Interviewer: An exposed histidine, which helps hold the copper of this electron carrier, marks our site on pea plastocyanin. The target reads: VEVLLGASDGGLAFVPSSLEVSAGETIVFKNNAGFPHNVVFDEDEIPAGVDASKISMPEEDLLNAPGETYSVKLDAKGTYKFYCSPHQGAGMVGQVTVN

The starting antibody Fv reads: VH: EVQLVESGGGLVQPGGSLRLSCAASGFTFSDSNMNWVRQAPGKGLEWVGEIFDIYSRYTTHYAESVKGRFTISRDDSKNSLYLQMNSLKTEDTAVYYCARETFDYSGKKLIYNPFDPWGQGTTVTVSS VL: DIVMTQTPLSLSVTPGQPASISCKSSQSITKSTGRTYLNWVLQKPGQSPQRLIYEASKRASGVPDRFSGSGSGTDFTLKISRVEAEDVGVYYCMQTLKLKTFGQGTKLEIK

Predicted starting complex, target first:
Amino acid sequence: VEVLLGASDGGLAFVPSSLEVSAGETIVFKNNAGFPHNVVFDEDEIPAGVDASKISMPEEDLLNAPGETYSVKLDAKGTYKFYCSPHQGAGMVGQVTVN
Amino acid sequence: EVQLVESGGGLVQPGGSLRLSCAASGFTFSDSNMNWVRQAPGKGLEWVGEIFDIYSRYTTHYAESVKGRFTISRDDSKNSLYLQMNSLKTEDTAVYYCARETFDYSGKKLIYNPFDPWGQGTTVTVSS
Amino acid sequence: DIVMTQTPLSLSVTPGQPASISCKSSQSITKSTGRTYLNWVLQKPGQSPQRLIYEASKRASGVPDRFSGSGSGTDFTLKISRVEAEDVGVYYCMQTLKLKTFGQGTKLEIK
Repeated sequence: VEVLLGASDGGLAFVPSSLEVSAGETIVFKNNAGFPHNVVFDEDEIPAGVDASKISMPEEDLLNAPGETYSVKLDAKGTYKFYCSPHQGAGMVGQVTVN
Repeated sequence: EVQLVESGGGLVQPGGSLRLSCAASGFTFSDSNMNWVRQAPGKGLEWVGEIFDIYSRYTTHYAESVKGRFTISRDDSKNSLYLQMNSLKTEDTAVYYCARETFDYSGKKLIYNPFDPWGQGTTVTVSS
Repeated sequence: DIVMTQTPLSLSVTPGQPASISCKSSQSITKSTGRTYLNWVLQKPGQSPQRLIYEASKRASGVPDRFSGSGSGTDFTLKISRVEAEDVGVYYCMQTLKLKTFGQGTKLEIK
């Protein structure tokens, strides 16, 4: 399953911003627009017992160029919210539900 | 030299309006988030609100105490930040400062620079 | 809102002696994925505020190494190893994780 970082029009968004996956399915976050972005899971908005630092990029790391990727597998069932760290306040957020 | 200079303060009656400006120089203004902070006489610092850079589509947020009365805007072509204050109350009397917040994307790592620099402040007095 | 609480609110220090200021947040402002969103700001008498420490422990450019910050999560400390006359002013902690919130300030005076 692929999630794009940045809309084709340059908007600060994950595309799609909401998705459902099966446990253990690989999610590939891909820089689309070429503007630097990252993927950080909100430690207050993930299933209990999940370590946000194990599934997130470090906040200072970036996917800098079009086509760069970050892949993750989510095993615990539930809803995981994620964001781009410098753009969270501007609404660059998304969620994935693991069934 | 990175500088922020506020202006537009003055005396205004309760219920009145006033517009403050913050002139920026020495950096790429459009890449910066900007904040307004105020300080009532003899009191501590209170955050008023923020406006994000062009990449974040100039998203704004406000402290609850000013929401609905104050509007933050910017004009990147003039390197200027604005605070429109409406329905002013005596408790809005304060020195108003602007301050810069940046994220630097130019290197391999994202570099965060909160609240540097601050301007010198402009005084707003709301009084009958 | 994240409430920032400073202690003490006032401090009187003999020159050359150490000083310590505590700041506590109502919820964690340290992200497990990276940053601590805790800053210290100094306002000297008659001046605008200036950045002193950011990310809990990083000194801003030009800040003497007698200033040090520490802490994580909800508990933070600013220390001045040897107070000088120029250190007089009000010290504020500030969080920038969710909106922005200042502590009440700690006034440092020379006795």

Designer: All structures and outcomes here are computed predictions, with no assay behind them. Numbering is sequential along each chain. Antibody residues carry VH or VL; the rest are the target's.

Interviewer: Suppose I say VH Y105M impairs recognition of the target. True?

Designer: True, predicted recognition suffers. VH Tyr105, in CDR-H3, lies against Phe35, Pro36, Pro86 and His87 and hydrogen-bonds to that histidine. Methionine keeps both prolines and reaches Leu62, but loses Phe35 and His87. New CDR-H2 contacts apparently cannot compensate, so the starting design remains the incumbent.

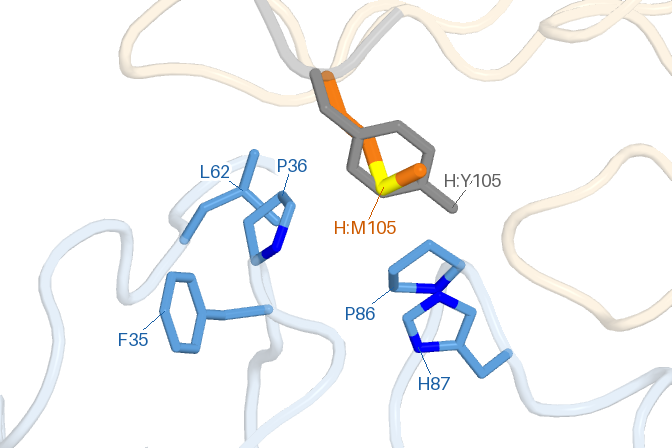
VH Y105M, with the old side chain gray, the new one orange, and target residues including Phe35 and His87 blue. Here and below, any dashes link polar atoms that lie close in one sampled model; the text follows the consensus of the predictions, so the two can differ.

Interviewer: Would VH Y105N be expected to raise or lower binding?

Designer: Lower it, most likely by a lot. The variant has no reliable pose, so I cannot compare contacts. I infer that small, polar asparagine cannot cover this mostly nonpolar patch. Tyrosine stays.

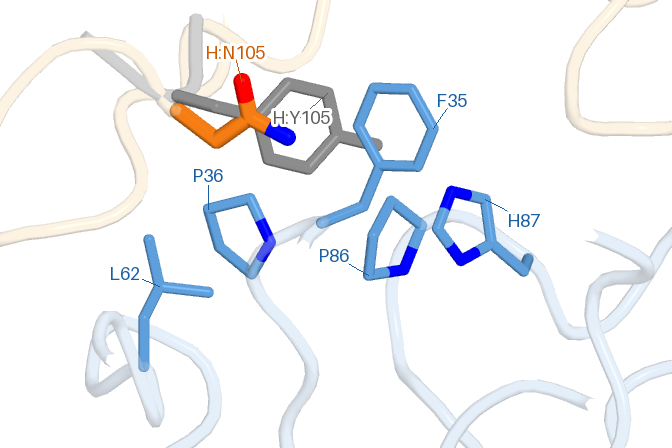
VH Y105N with target Phe35, Pro36, Pro86 and His87.

Interviewer: Do VL I29L and K31R together favour binding or disfavour it?

Designer: They favour it in the prediction, and both are kept. In CDR-L1, VL Lys31 touches Glu59 and hydrogen-bonds to Tyr83. Arginine lies against Glu43 and Glu59 and forms a salt bridge with Asp44; its broad charged tip plausibly suits clustered acids. VL position 29 makes no lasting contact either way, though the pairing prevents assigning credit.

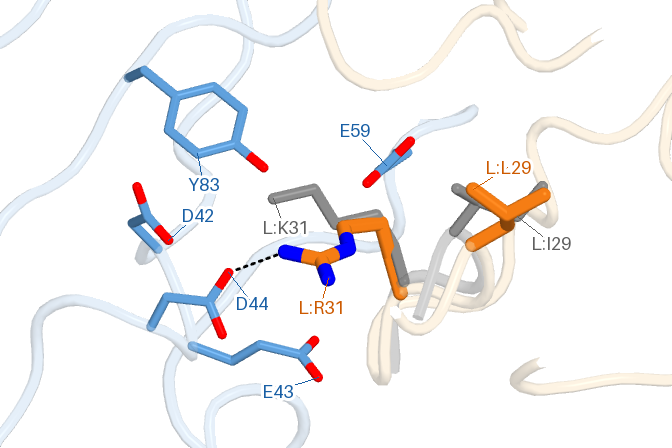
VL K31R and I29L with target Glu43, Asp44, Glu59 and Tyr83.

Interviewer: VH S56M with L110A would impair recognition. True?

Designer: True, and the predicted loss is large. VH Leu110 rests on Glu60, Leu62 and Pro86; alanine keeps the backbone hydrogen bond to Glu60, but its packing shrinks to Leu62. In CDR-H2, VH Ser56 only grazes the target, whereas methionine presses against Pro86, His87, Gly89 and Ala90. VH Tyr105 also loses Phe35. Lost packing, crowding or both could be responsible.

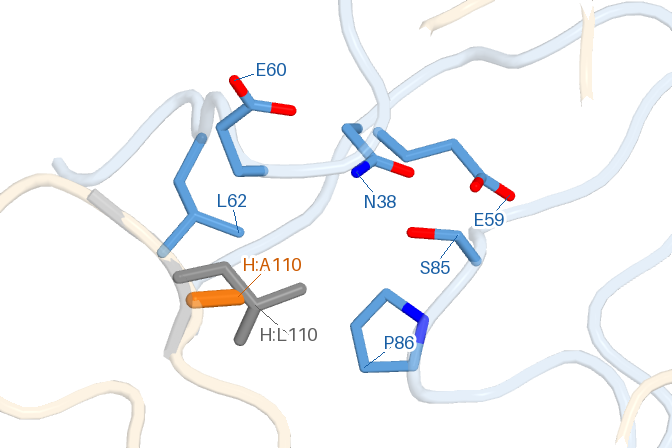
VH L110A with target Glu60, Leu62 and Pro86.

Interviewer: Relative to the incumbent, would VL S32V raise or lower expected binding?

Designer: Raise it slightly, so valine is kept. Serine's side-chain hydrogen bond to Glu43 goes, but the backbone one survives, and valine nestles against Glu43, Ala52 and Ser53. That packing seems to just outweigh the lost bond.

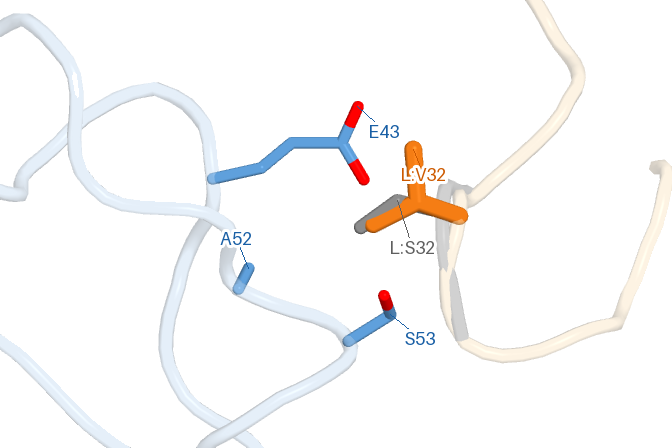
VL S32V with target Glu43, Ala52 and Ser53.

Interviewer: Does combining VH Y55F and S56D with VL V32K favour binding or disfavour it?

Designer: Disfavours it, as modelled. VH Phe55 adds Leu12 to the existing Phe35 contact, and VH Asp56 hydrogen-bonds to His87, which serine only brushes. But VL Lys32 gives up Ala52 and Ser53, and VL Arg31 loses a salt bridge to Glu43. Those losses, or partly burying aspartate's charge, may outweigh the gains.

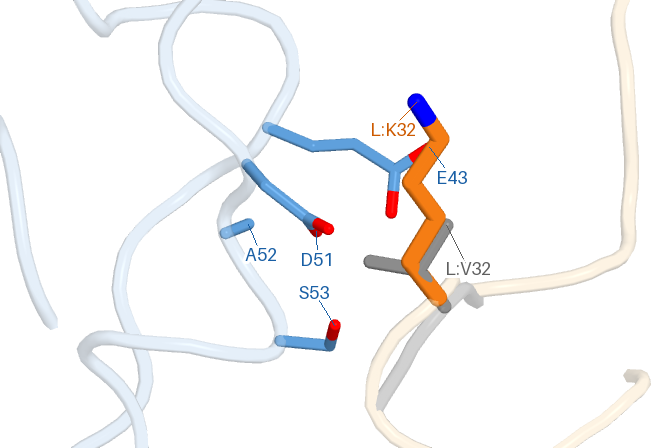
VL V32K with target Glu43, Ala52 and Ser53.

Interviewer: VH F103Y with VL R31K and V32L would impair recognition. True?

Designer: Not true; predicted recognition stays about steady. Either ring at VH position 103 meets Pro86. VL Lys31 trades salt bridges with Glu43 and Asp44 for a Tyr83 hydrogen bond, and VL Leu32 loses Ala52 and Ser53. The contacts don't explain why this costs so little. The incumbent stands.

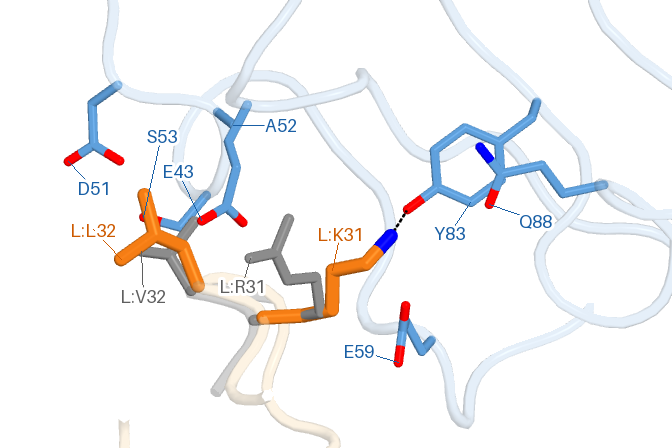
VL R31K and V32L with target Glu43, Ala52, Glu59 and Tyr83.

Interviewer: Would VH S56L alone be expected to raise or lower binding?

Designer: Lower it, most likely. Leucine sits against Leu12, His87 and Ala90, which serine merely skims, while VL Arg35 loses its salt bridge to Glu59. My inference is that bulk here shifts how the antibody seats itself. Serine stays.

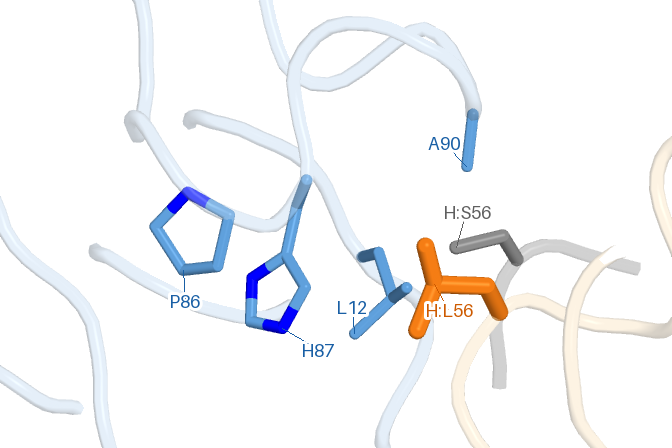
VH S56L with target Leu12, His87 and Ala90.

Interviewer: Do VL T33L and L97R favour binding or disfavour it?

Designer: They favour predicted binding, and this variant becomes the incumbent. VL Leu33 keeps the backbone hydrogen bond to Glu59, while its packing moves from Val40 and Glu59 to Ser53 and Pro58. In CDR-L3, VL Leu97 has no stable contact, but arginine pairs with Glu43 and Asp44, as VL Arg31 releases Asp44. Either packing or charge could be helping.

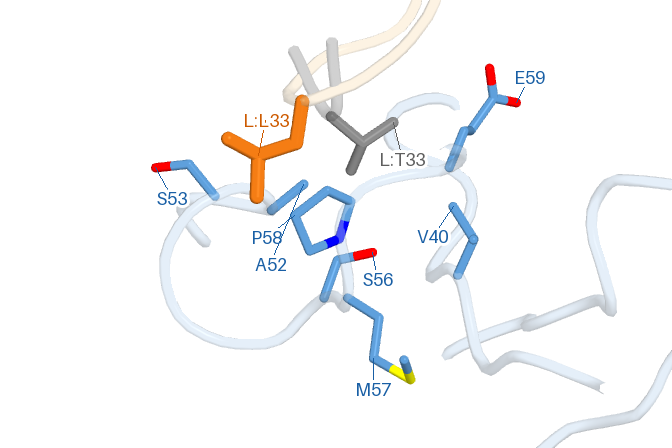
VL T33L with target Val40, Ser53, Pro58 and Glu59.

Interviewer: VH S56F and L110R with VL R31K would impair recognition. True?

Designer: True, severely so in the prediction, and no trustworthy pose emerges. Possible causes are bulk beside His87, a charge where leucine meets Leu62 and Pro86, and disruption of VL Arg31's salt bridges. I cannot separate them, and none of these mutations is kept.

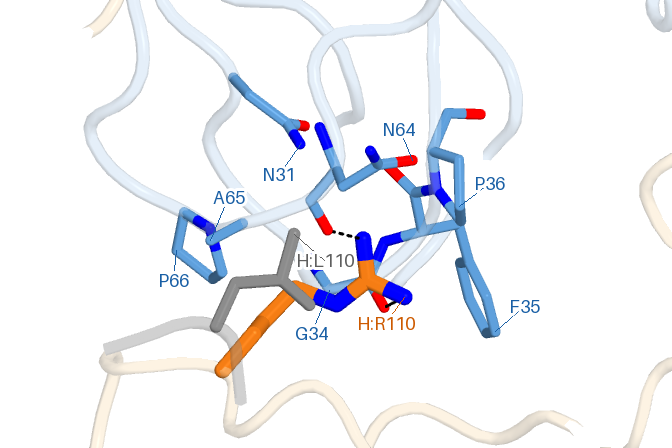
VH L110R, with the old binder laid onto the new pose, beside target Phe35, Pro36 and Asn64.

Interviewer: Would reverting VL R31K and L33T be expected to raise or lower binding?

Designer: Lower it, most likely. VL Arg31 bridges to Asp42, Glu43 and Glu59; of these acids, lysine holds only Glu59. Threonine swaps Ser53 and Pro58 for Val40, Ala52 and Ser56, and VL Arg35 loses its Glu59 salt bridge. At least one of the replaced residues seems to matter, and both stay.

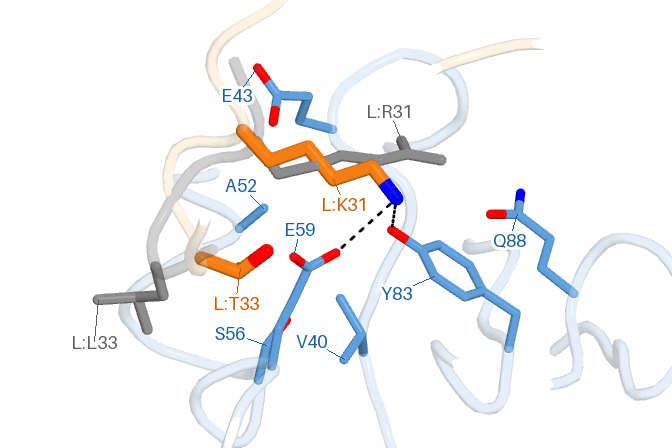
VL L33T and R31K with target Val40, Glu43, Glu59 and Tyr83.

Interviewer: Does VH R57G with VL R97L favour binding or disfavour it?

Designer: Neither, the prediction suggests. VH Arg57's salt bridge to Asp9 disappears, as do VL Arg97's to Glu43 and Asp44. VL Arg31 regains Asp44, perhaps compensating. Both replaced arginines look dispensable, though the incumbent retains them.

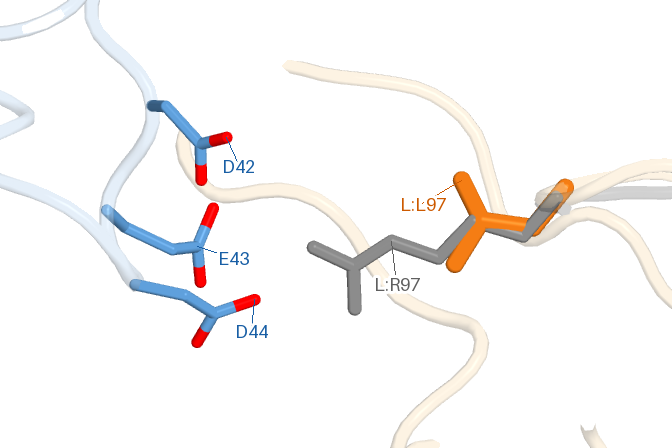
VL R97L with target Asp42, Glu43 and Asp44.

Interviewer: VH I54R, S56A and G107S would impair recognition. True?

Designer: Not true; predicted recognition improves, and all three carry forward. VH positions 54 and 107 make no consistent contact before or after, and VH Ala56, like serine, only brushes Leu12 and Ala90. Elsewhere, VL Arg31 shifts from Tyr83 toward Asp44, and VL Arg97 from Asp44 to Gln88. The contacts leave the gain unexplained.

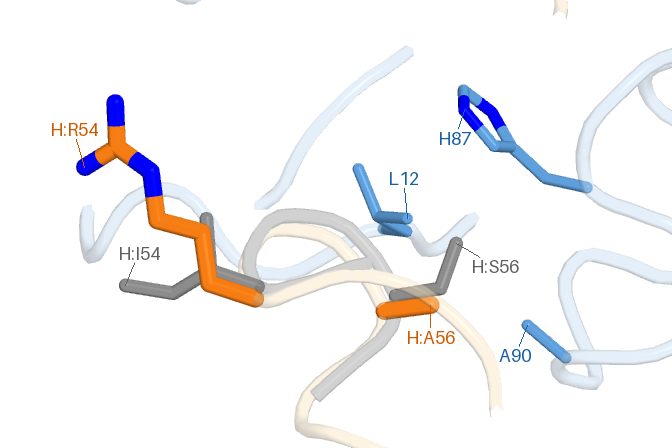
VH S56A and I54R with target Leu12, His87 and Ala90.

Interviewer: Would VH Y55V with VL G34R be expected to raise or lower binding?

Designer: Lower it, most likely, so neither is kept. Valine still meets Phe35. VL Gly34 hardly reaches Glu59, whereas arginine hydrogen-bonds to the backbones of Ser53, Ser56 and Met57. However, VL Arg31 abandons Glu43 and Asp44 for Glu59 and Tyr83. That rearrangement, or losing the aromatic ring, may be the cost.

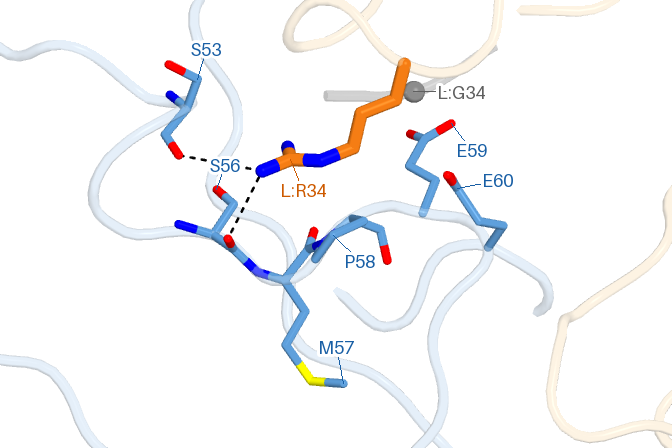
VL G34R with target Ser53, Ser56, Met57 and Glu59.

Interviewer: Which design is best overall?

Designer: The one carrying VH I54R, S56A and G107S with VL I29L, K31R, S32V, T33L and L97R. Its predicted binding is far better than the starting design's, with a confidently modelled interface. It reads: VH: EVQLVESGGGLVQPGGSLRLSCAASGFTFSDSNMNWVRQAPGKGLEWVGEIFDRYARYTTHYAESVKGRFTISRDDSKNSLYLQMNSLKTEDTAVYYCARETFDYSSKKLIYNPFDPWGQGTTVTVSS VL: DIVMTQTPLSLSVTPGQPASISCKSSQSLTRVLGRTYLNWVLQKPGQSPQRLIYEASKRASGVPDRFSGSGSGTDFTLKISRVEAEDVGVYYCMQTRKLKTFGQGTKLEIK

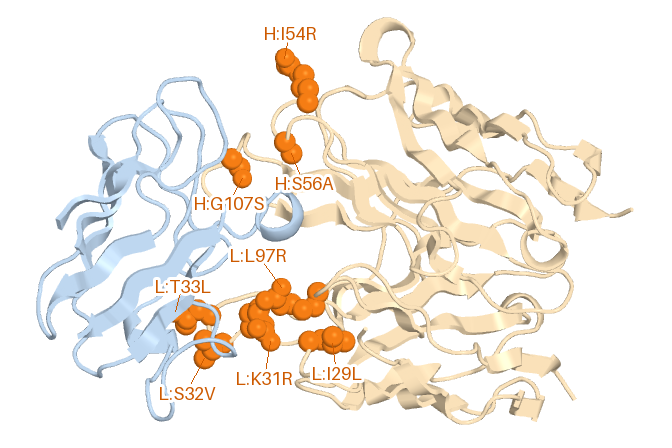
The whole final complex, target pale blue and binder pale orange, with side chains that differ from the start as orange spheres.

Interviewer: What does this target want from a binder?

Designer: On the nonpolar patch, the predictions favour VH Tyr105, covering Phe35, Pro36 and Pro86 while hydrogen-bonding to His87, and a small residue at VH position 56. Leucine at VH position 110 appears to suit Leu62 and Pro86, though that evidence comes from combined mutations.

On the acidic side, they favour a CDR-L1 with VL Arg31 reaching Asp42, Glu43 and Asp44, nonpolar VL Val32 and Leu33 around Ser53, and VL Arg35 and Tyr37 holding Glu59.

They argue against giving up the ring of VH Tyr105, enlarging VH position 56, or assuming that every extra salt bridge or hydrogen bond helps.